Mutations in a minibinder against a mycobacterial HTH merR-type protein

Target, an HTH merR-type domain-containing protein from Mycobacterium: MTTPADNSLTTKAVAERLDTDPKTLRVFLRATSQGVGSGSRYTFTNKDVAPLKAKFTKWAAEREGAKKAKEDEAKSA

Starting binder, 92 residues: SRAKRLAAIRSIEDELIDLGYKDEPNGPYLSLPDFISDTYQVVDDYAEYLSESDLAKLEAVINRYKRMAKNAKPISKAEHDKMVRDLVAALQ

Co-folded model of the target and the binder:
Amino acid sequence: MTTPADNSLTTKAVAERLDTDPKTLRVFLRATSQGVGSGSRYTFTNKDVAPLKAKFTKWAAEREGAKKAKEDEAKSA
Amino acid sequence: SRAKRLAAIRSIEDELIDLGYKDEPNGPYLSLPDFISDTYQVVDDYAEYLSESDLAKLEAVINRYKRMAKNAKPISKAEHDKMVRDLVAALQ
Repeated sequence: MTTPADNSLTTKAVAERLDTDPKTLRVFLRATSQGVGSGSRYTFTNKDVAPLKAKFTKWAAEREGAKKAKEDEAKSA
Repeated sequence: SRAKRLAAIRSIEDELIDLGYKDEPNGPYLSLPDFISDTYQVVDDYAEYLSESDLAKLEAVINRYKRMAKNAKPISKAEHDKMVRDLVAALQ
């Protein structure tokens, strides 16, 4: 059996390339409407990876900033 | 191999138990449609270690729950636990 090349990547394979875990990737995919959820199987190709990585990096930075802002509000007396 | 198959089943069970929670510990569970989508992904991650019969049995269980997936409400813990049990039992 050939490894995935250009046609079909598992979520685990994509997460590995984005240097994240599969759970975080799935949250990202749902949050950014990447055609996932709704009870349907989804897959990616090798050509999808670079655009996804760019979007994921931005999303992760924005999410971390939002988390910090929420924590700062919680600290306010 | 048989050892790899058993390890894959264990990994699937562990990941399915974790799937119930969205992004945060003790947060709401996923909706049934989102749980089903993520279940497909977990199965596909380990599919190379499973037989075609194993995959068909898992698909049958998933399809049963897919027909029930009508809304975005979080599943209950009891529903989540039952779905995990049903999926793992299909491989016994």

The site on the target comprised helical residues T11, K12, P22, K23, R26, V27, R30, R63 and K67, together with T10 and a loop running from G37 to Y42. The binder faced this largely basic surface with helix 2, the loop before it and parts of helices 1 and 3. All structures and binding effects here were computed and would need confirming by experiment. Each step was compared with the parent, the best design up to that point.

Step 1. Once D38R and D44T were in the sequence, predicted affinity was far lower. In the parent's helix 2, D38 lay against target R26 and formed a salt bridge with R30, while D44 paired with target R41. The variant had no reliable bound pose. Removing both carboxylates and adding a positive charge among arginines was a likely cause, though the two mutations could not be separated.

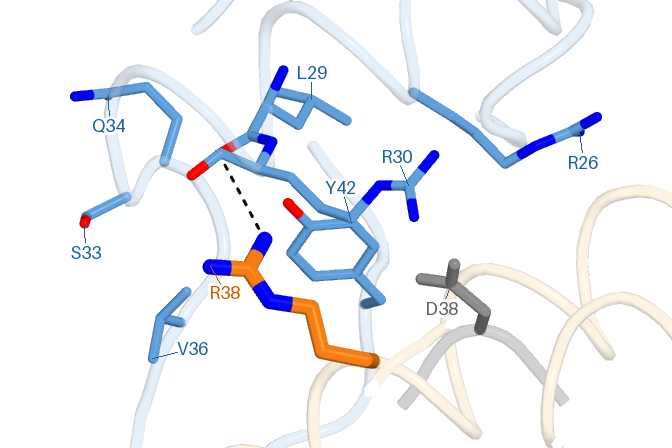
D38R near target R26, R30 and Y42, with the old side chain gray, the new one orange and target residues blue. Here and below, any dashes link polar atoms that lie close in one sampled model; only those that persist from model to model count as bonds in the text.

Step 2. The affinity of the D23A and L30M variant was estimated to be lower than the parent's. Both positions lay in the binder's loop. D23 had touched target V27 and paired with R63, whereas the alanine held no lasting contact. L30 had rested on target R30, which methionine only grazed. Binder V42 gained contact with target R26, and binder S37 stopped packing against target G37.

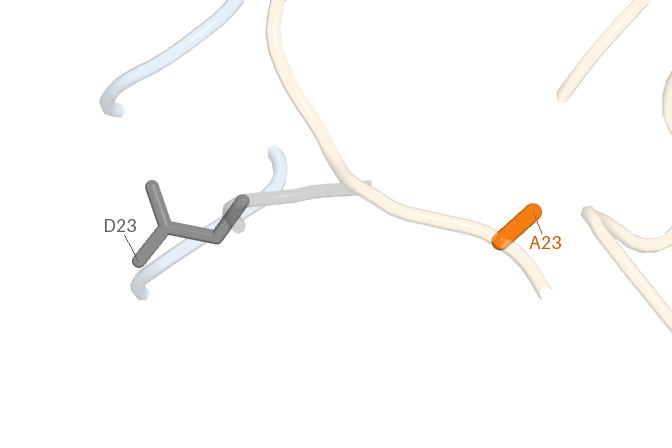
D23A, with the old binder laid onto the new pose and no target residue near enough to draw.

Step 3. Given D23A alone, the variant was expected to bind about as well as the parent, which was retained. Alanine still touched target V27 but lost the salt bridge to R63, and binder D45 picked up contact with target T11. That bridge therefore seemed dispensable here, which pointed to L30M, alone or in combination, as the liability in step 2.

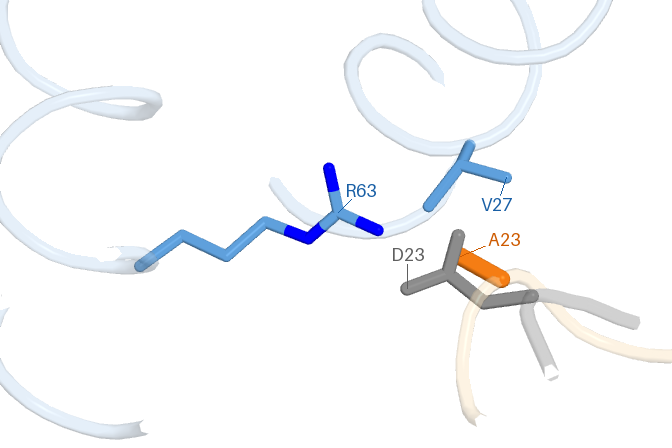
D23A with target V27 and R63.

Step 4. In silico, K22T left affinity about the same and was not kept. This binder loop residue brushed target K23 as lysine and V27 as threonine. With so little contact either way, the side chain and its charge appeared to matter little.

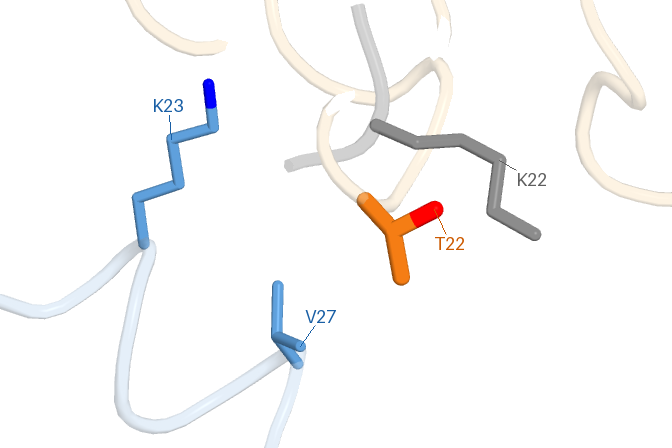
K22T with target K23 and V27.

Step 5. With D38E and D44R in place, computed affinity was far lower. No dependable pose remained to compare with the parent's salt bridges from D38 to target R30 and from D44 to target R41. Glutamate preserved the charge at binder position 38 but lengthened the side chain, while arginine at 44 would have faced another arginine. Repulsion was a plausible explanation, although neither mutation was tested alone.

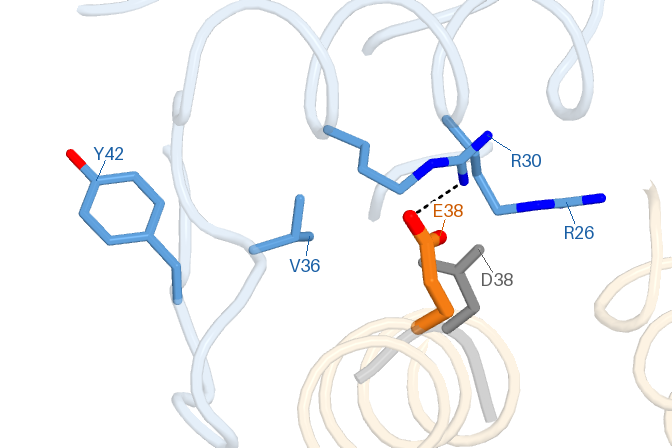
D38E with target R26, R30, V36 and Y42.

Step 6. The V42Y variant's affinity was estimated to fall below the parent's. Binder V42, in helix 2, made only glancing contact with target R26, and with tyrosine there the complex could not be placed with confidence. The large ring may have been a poor fit for the space beside that arginine.

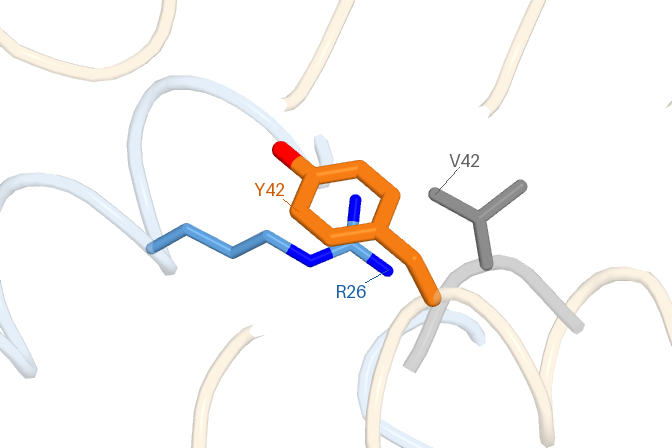
V42Y with target R26.

Step 7. Given E59K and K66M, the variant was expected to fall short of the parent in binding. In the binder's helix 3, E59 had formed a salt bridge with target R41, and K66 had just reached target G39. The variant's pose was uncertain. Reversing a charge opposite target R41 seemed the likelier problem, but a contribution from K66M could not be excluded.

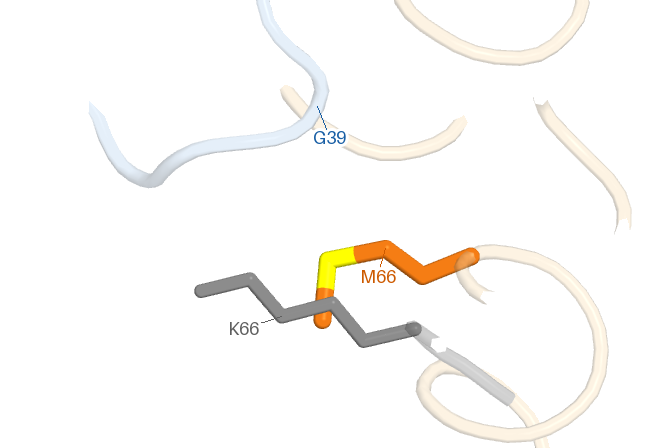
K66M with target G39.

Step 8. In silico, Q41R lowered affinity. Binder Q41, in helix 2, had hydrogen-bonded to target T11 and to the backbone of target Y42, while lying against that tyrosine. Arginine instead leaned on target T11 and R26 and bonded to the backbone of G35, and binder S37 lost its packing on target G37. The neutral amide, able both to donate and to accept hydrogen bonds, apparently suited this spot better than a longer, positive side chain.

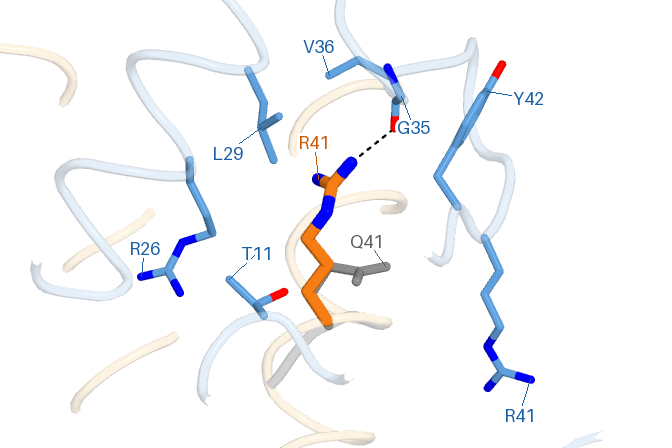
Q41R with target T11, R26, G35 and Y42.

Step 9. Once L30Y and D38E were introduced, predicted affinity dropped. Tyrosine only skimmed target R30, where leucine had packed. Binder E38 kept the salt bridge to R30 but packed on that arginine instead of R26. Binder D45 lost its hold on target K12, while E15 gained contact with target K23 and S37 with target Y42. Keeping the charge at position 38 was thus not enough in this pair, though either mutation could have been responsible.

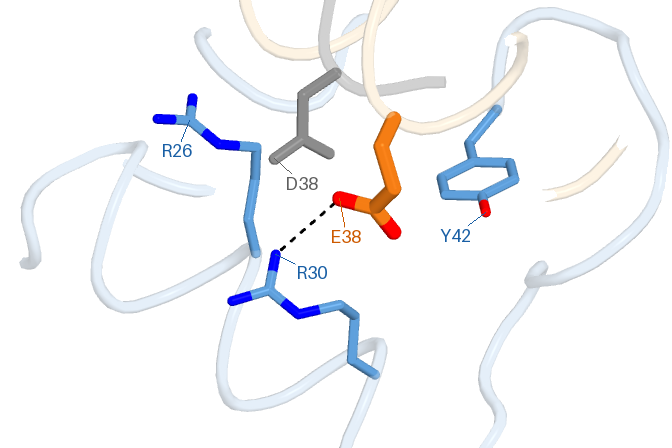
D38E with target R26, R30 and Y42.

Step 10. The E52S variant's affinity was estimated to be higher than the parent's, and it became the new parent. Neither glutamate nor serine at this position in the binder's helix 3 made lasting contact with the target. The only change at the interface was that binder D45 came to rest on target T11. That contact had also appeared in step 3 without benefit, so it did not explain the gain.

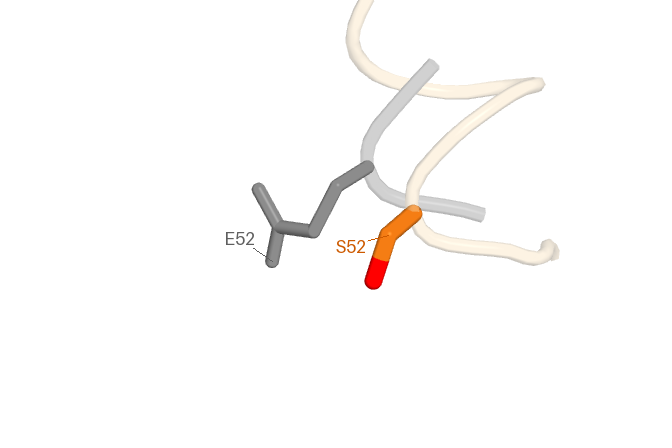
E52S, with no target residue near enough to draw.

Step 11. Given D34E, the variant was expected to roughly match the parent, which stayed in place. In helix 2, D34 had packed on target R30; glutamate lay against target G37 instead, with a hydrogen bond between their backbones. Binder S37 traded its bond to the backbone of target G37 for one to S38 and touched target Y42, and the backbone of binder K22 bonded to target R30. The gains and losses seemed to cancel.

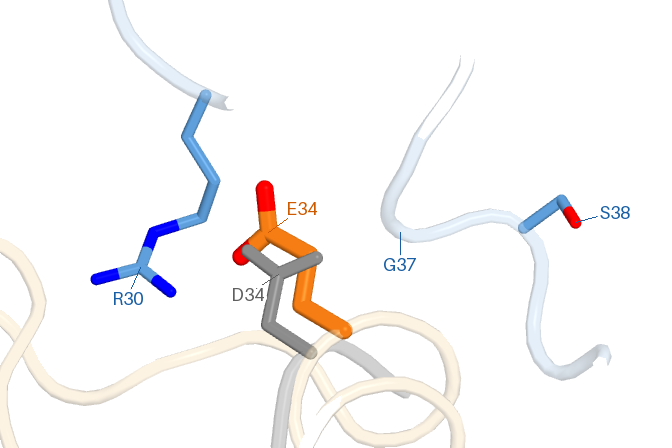
D34E with target R30, G37 and S38.

Step 12. In silico, I36E with E59T lowered affinity sharply. Binder I36, in helix 2, had covered target G39, and E59 had paired with target R41; the variant gave no trustworthy pose. A carboxylate is a poor substitute for a hydrophobic side chain against glycine, and threonine cannot form a salt bridge. Either or both could have caused the decline.

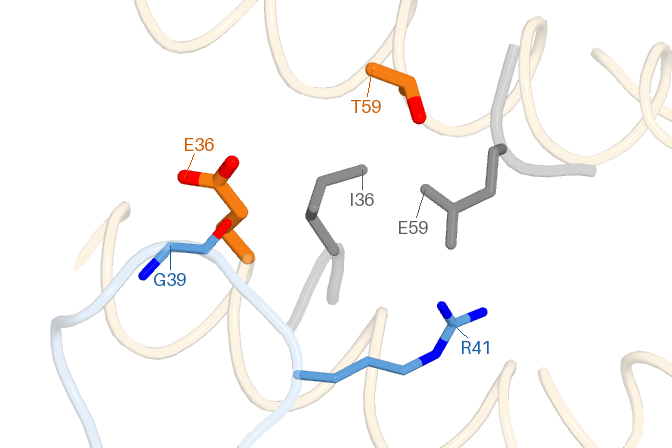
I36E and E59T with target G39 and R41.

Step 13. With L16I in the sequence, predicted affinity rose, and the mutation was carried forward alongside E52S. This position in the binder's helix 1 had no steady contact with the target before or after. Binder S37 and D44 actually stopped packing on target G39 and R41, respectively, so the contacts did not account for the result. The branched isoleucine may have altered packing within the binder.

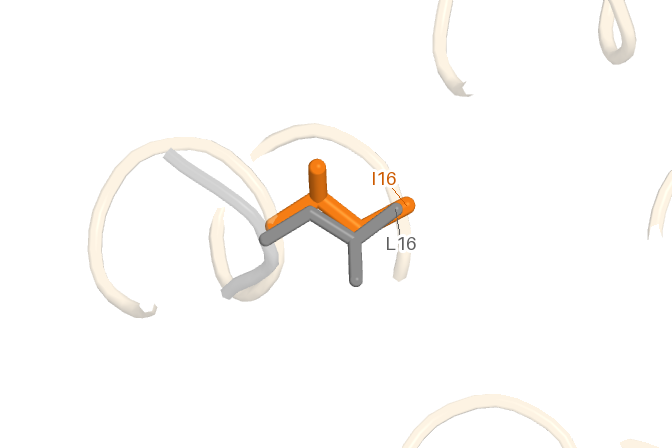
L16I, with no target residue near enough to draw.

Step 14. The affinity of the S11L and F35M variant was estimated to exceed the parent's, and both mutations were kept. Neither binder position, 11 in helix 1 or 35 in helix 2, held a lasting target contact in either design. Elsewhere, the backbone of binder Y21 regained its hydrogen bond to target K23, D23 switched its salt bridge from target R30 back to R63, and D34 bonded to the backbone of target S38. The pair may have reseated the binder's loop and helix 2 indirectly, but neither mutation could be credited alone.

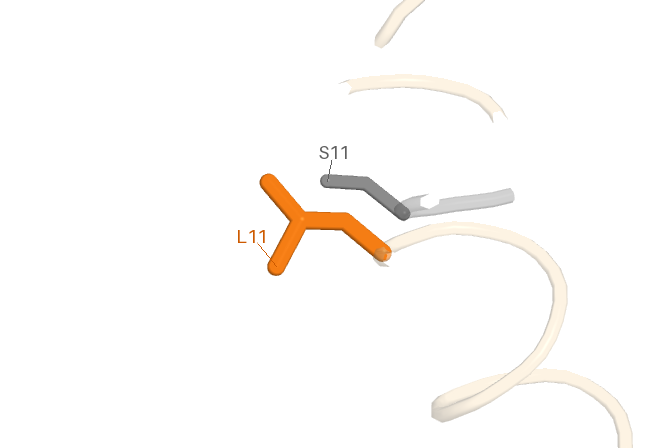
S11L, with no target residue near enough to draw.

Step 15. Given V42A, the variant was expected to fall far short of the parent in binding. Alanine, like valine, only brushed target R26. However, the contacts gained in step 14 by binder Y21, D23 and D34 disappeared; D23 returned to target R30, and D44 packed on target R41 again. Since both a larger and a smaller residue had fared worse at binder position 42, valine's size may have helped to position the surrounding interface.

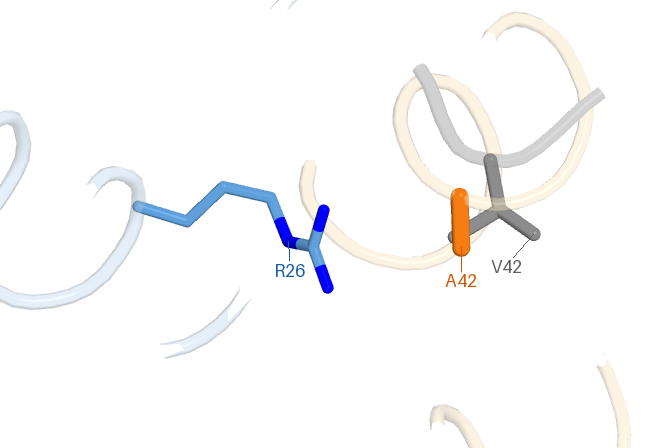
V42A with target R26.

Step 16. In silico, Q41K reduced affinity greatly. Lysine lay against target T11 and R26 but lost the glutamine's hydrogen bonds to T11 and the Y42 backbone, along with its packing on Y42. Binder D34 also let go of target S38, and Y40 of target G39. As with arginine in step 8, a positive residue beside target R26 seemed unable to replace the amide.

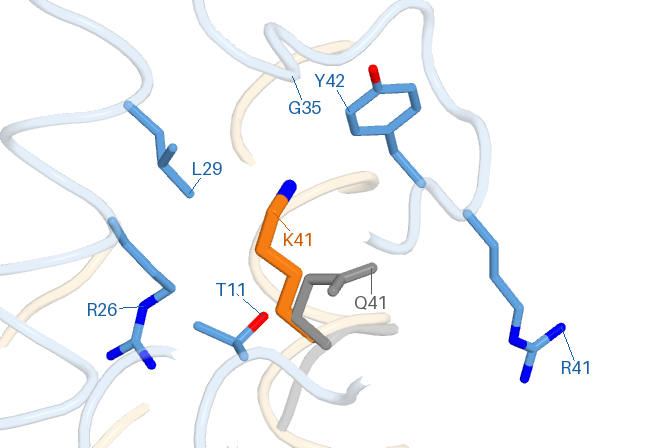
Q41K with target T11, R26, R41 and Y42.

Step 17. Once E24D and L30V were made, computed affinity was much lower. Both shortened side chains in the binder's loop. Aspartate lost the faint contact of E24 with target K67, while valine still packed on target R30. Binder D18 gained a salt bridge to target K23 and D44 packed on target R41, but binder Y21, D34 and D38 lost their polar links to target K23, S38 and R26, respectively. The damage may have come from this wider shift, and could not be assigned to one mutation.

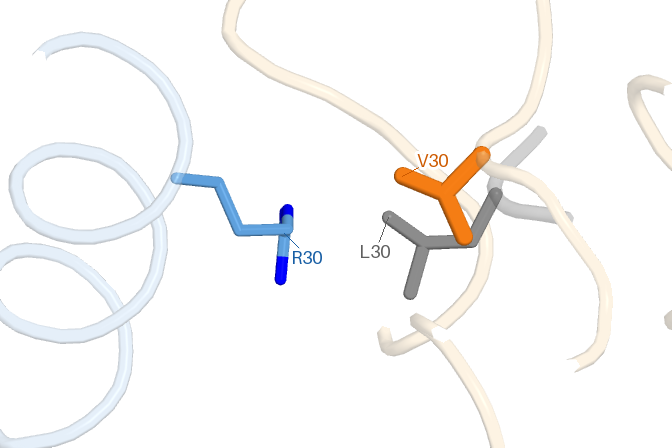
L30V with target R30.

Step 18. The D18E variant's affinity was estimated to be below the parent's. In the binder's helix 1, D18 had grazed target K23, whereas glutamate made no steady contact. K23 now bonded to the backbones of binder L19 and K22 instead of Y21. Binder D23 moved from target R63 to R30, and D34 lost its bond to target S38. Even with the charge preserved, the longer side chain appeared to unsettle the neighboring loop.

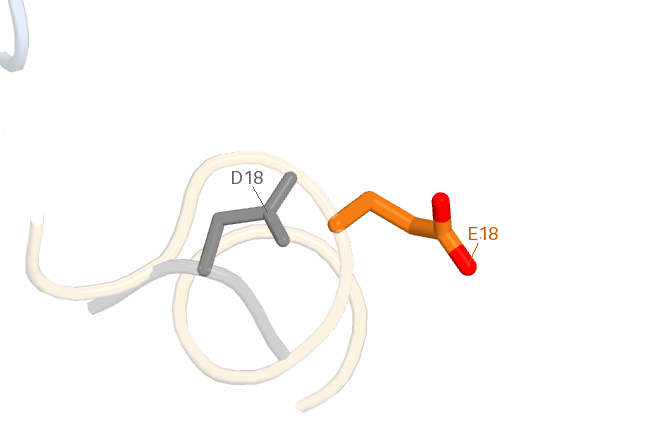
D18E, with the old binder laid onto the new pose and no target residue near enough to draw.

The best design came from step 14 and carried S11L, L16I, F35M and E52S. It was predicted to bind far better than the starting binder, with a confidently modelled interface.

Final binder: SRAKRLAAIRLIEDEIIDLGYKDEPNGPYLSLPDMISDTYQVVDDYAEYLSSSDLAKLEAVINRYKRMAKNAKPISKAEHDKMVRDLVAALQ

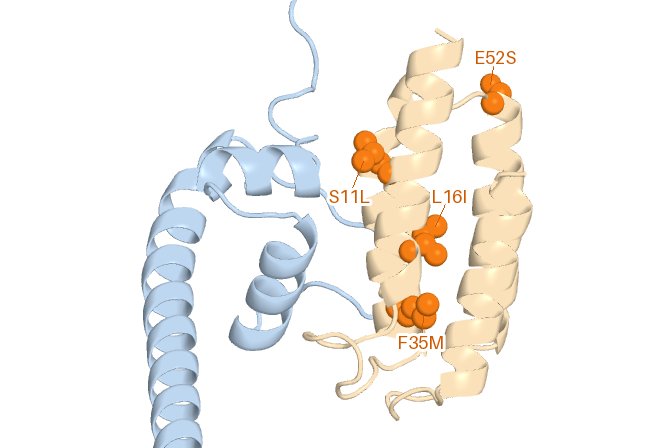
The final complex, with the target pale blue, the binder pale orange and the side chains that differ from the start as orange spheres.

Overall, the predictions favored a binder that met the target's arginines with acidic side chains: E15 for target R26, D38 for R26 and R30, and D44 and E59 for R41. They favored the neutral amide of binder Q41 between target T11 and Y42, with D45 bonding to the backbone of target T11 and K12. Along the target's G37 to S40 loop, the best design placed a small hydrogen-bonding S37, flanked by P33, D34, I36 and Y40 for packing and further backbone bonds. Leucine at binder position 30, against target R30, and valine at 42, beside R26, were preferred, though position 30 was only ever changed in pairs.

The predictions argued against a positive residue at binder position 41, a much larger or smaller one at 42, and a longer acid at 18. Variants that removed the acid at 38, 44 or 59 all fared worse, though each carried a second mutation. Binder positions 22, 23 and 34 tolerated the single substitutions tried. Every predicted gain came from leaving the contact residues intact and changing positions with no steady contact of their own.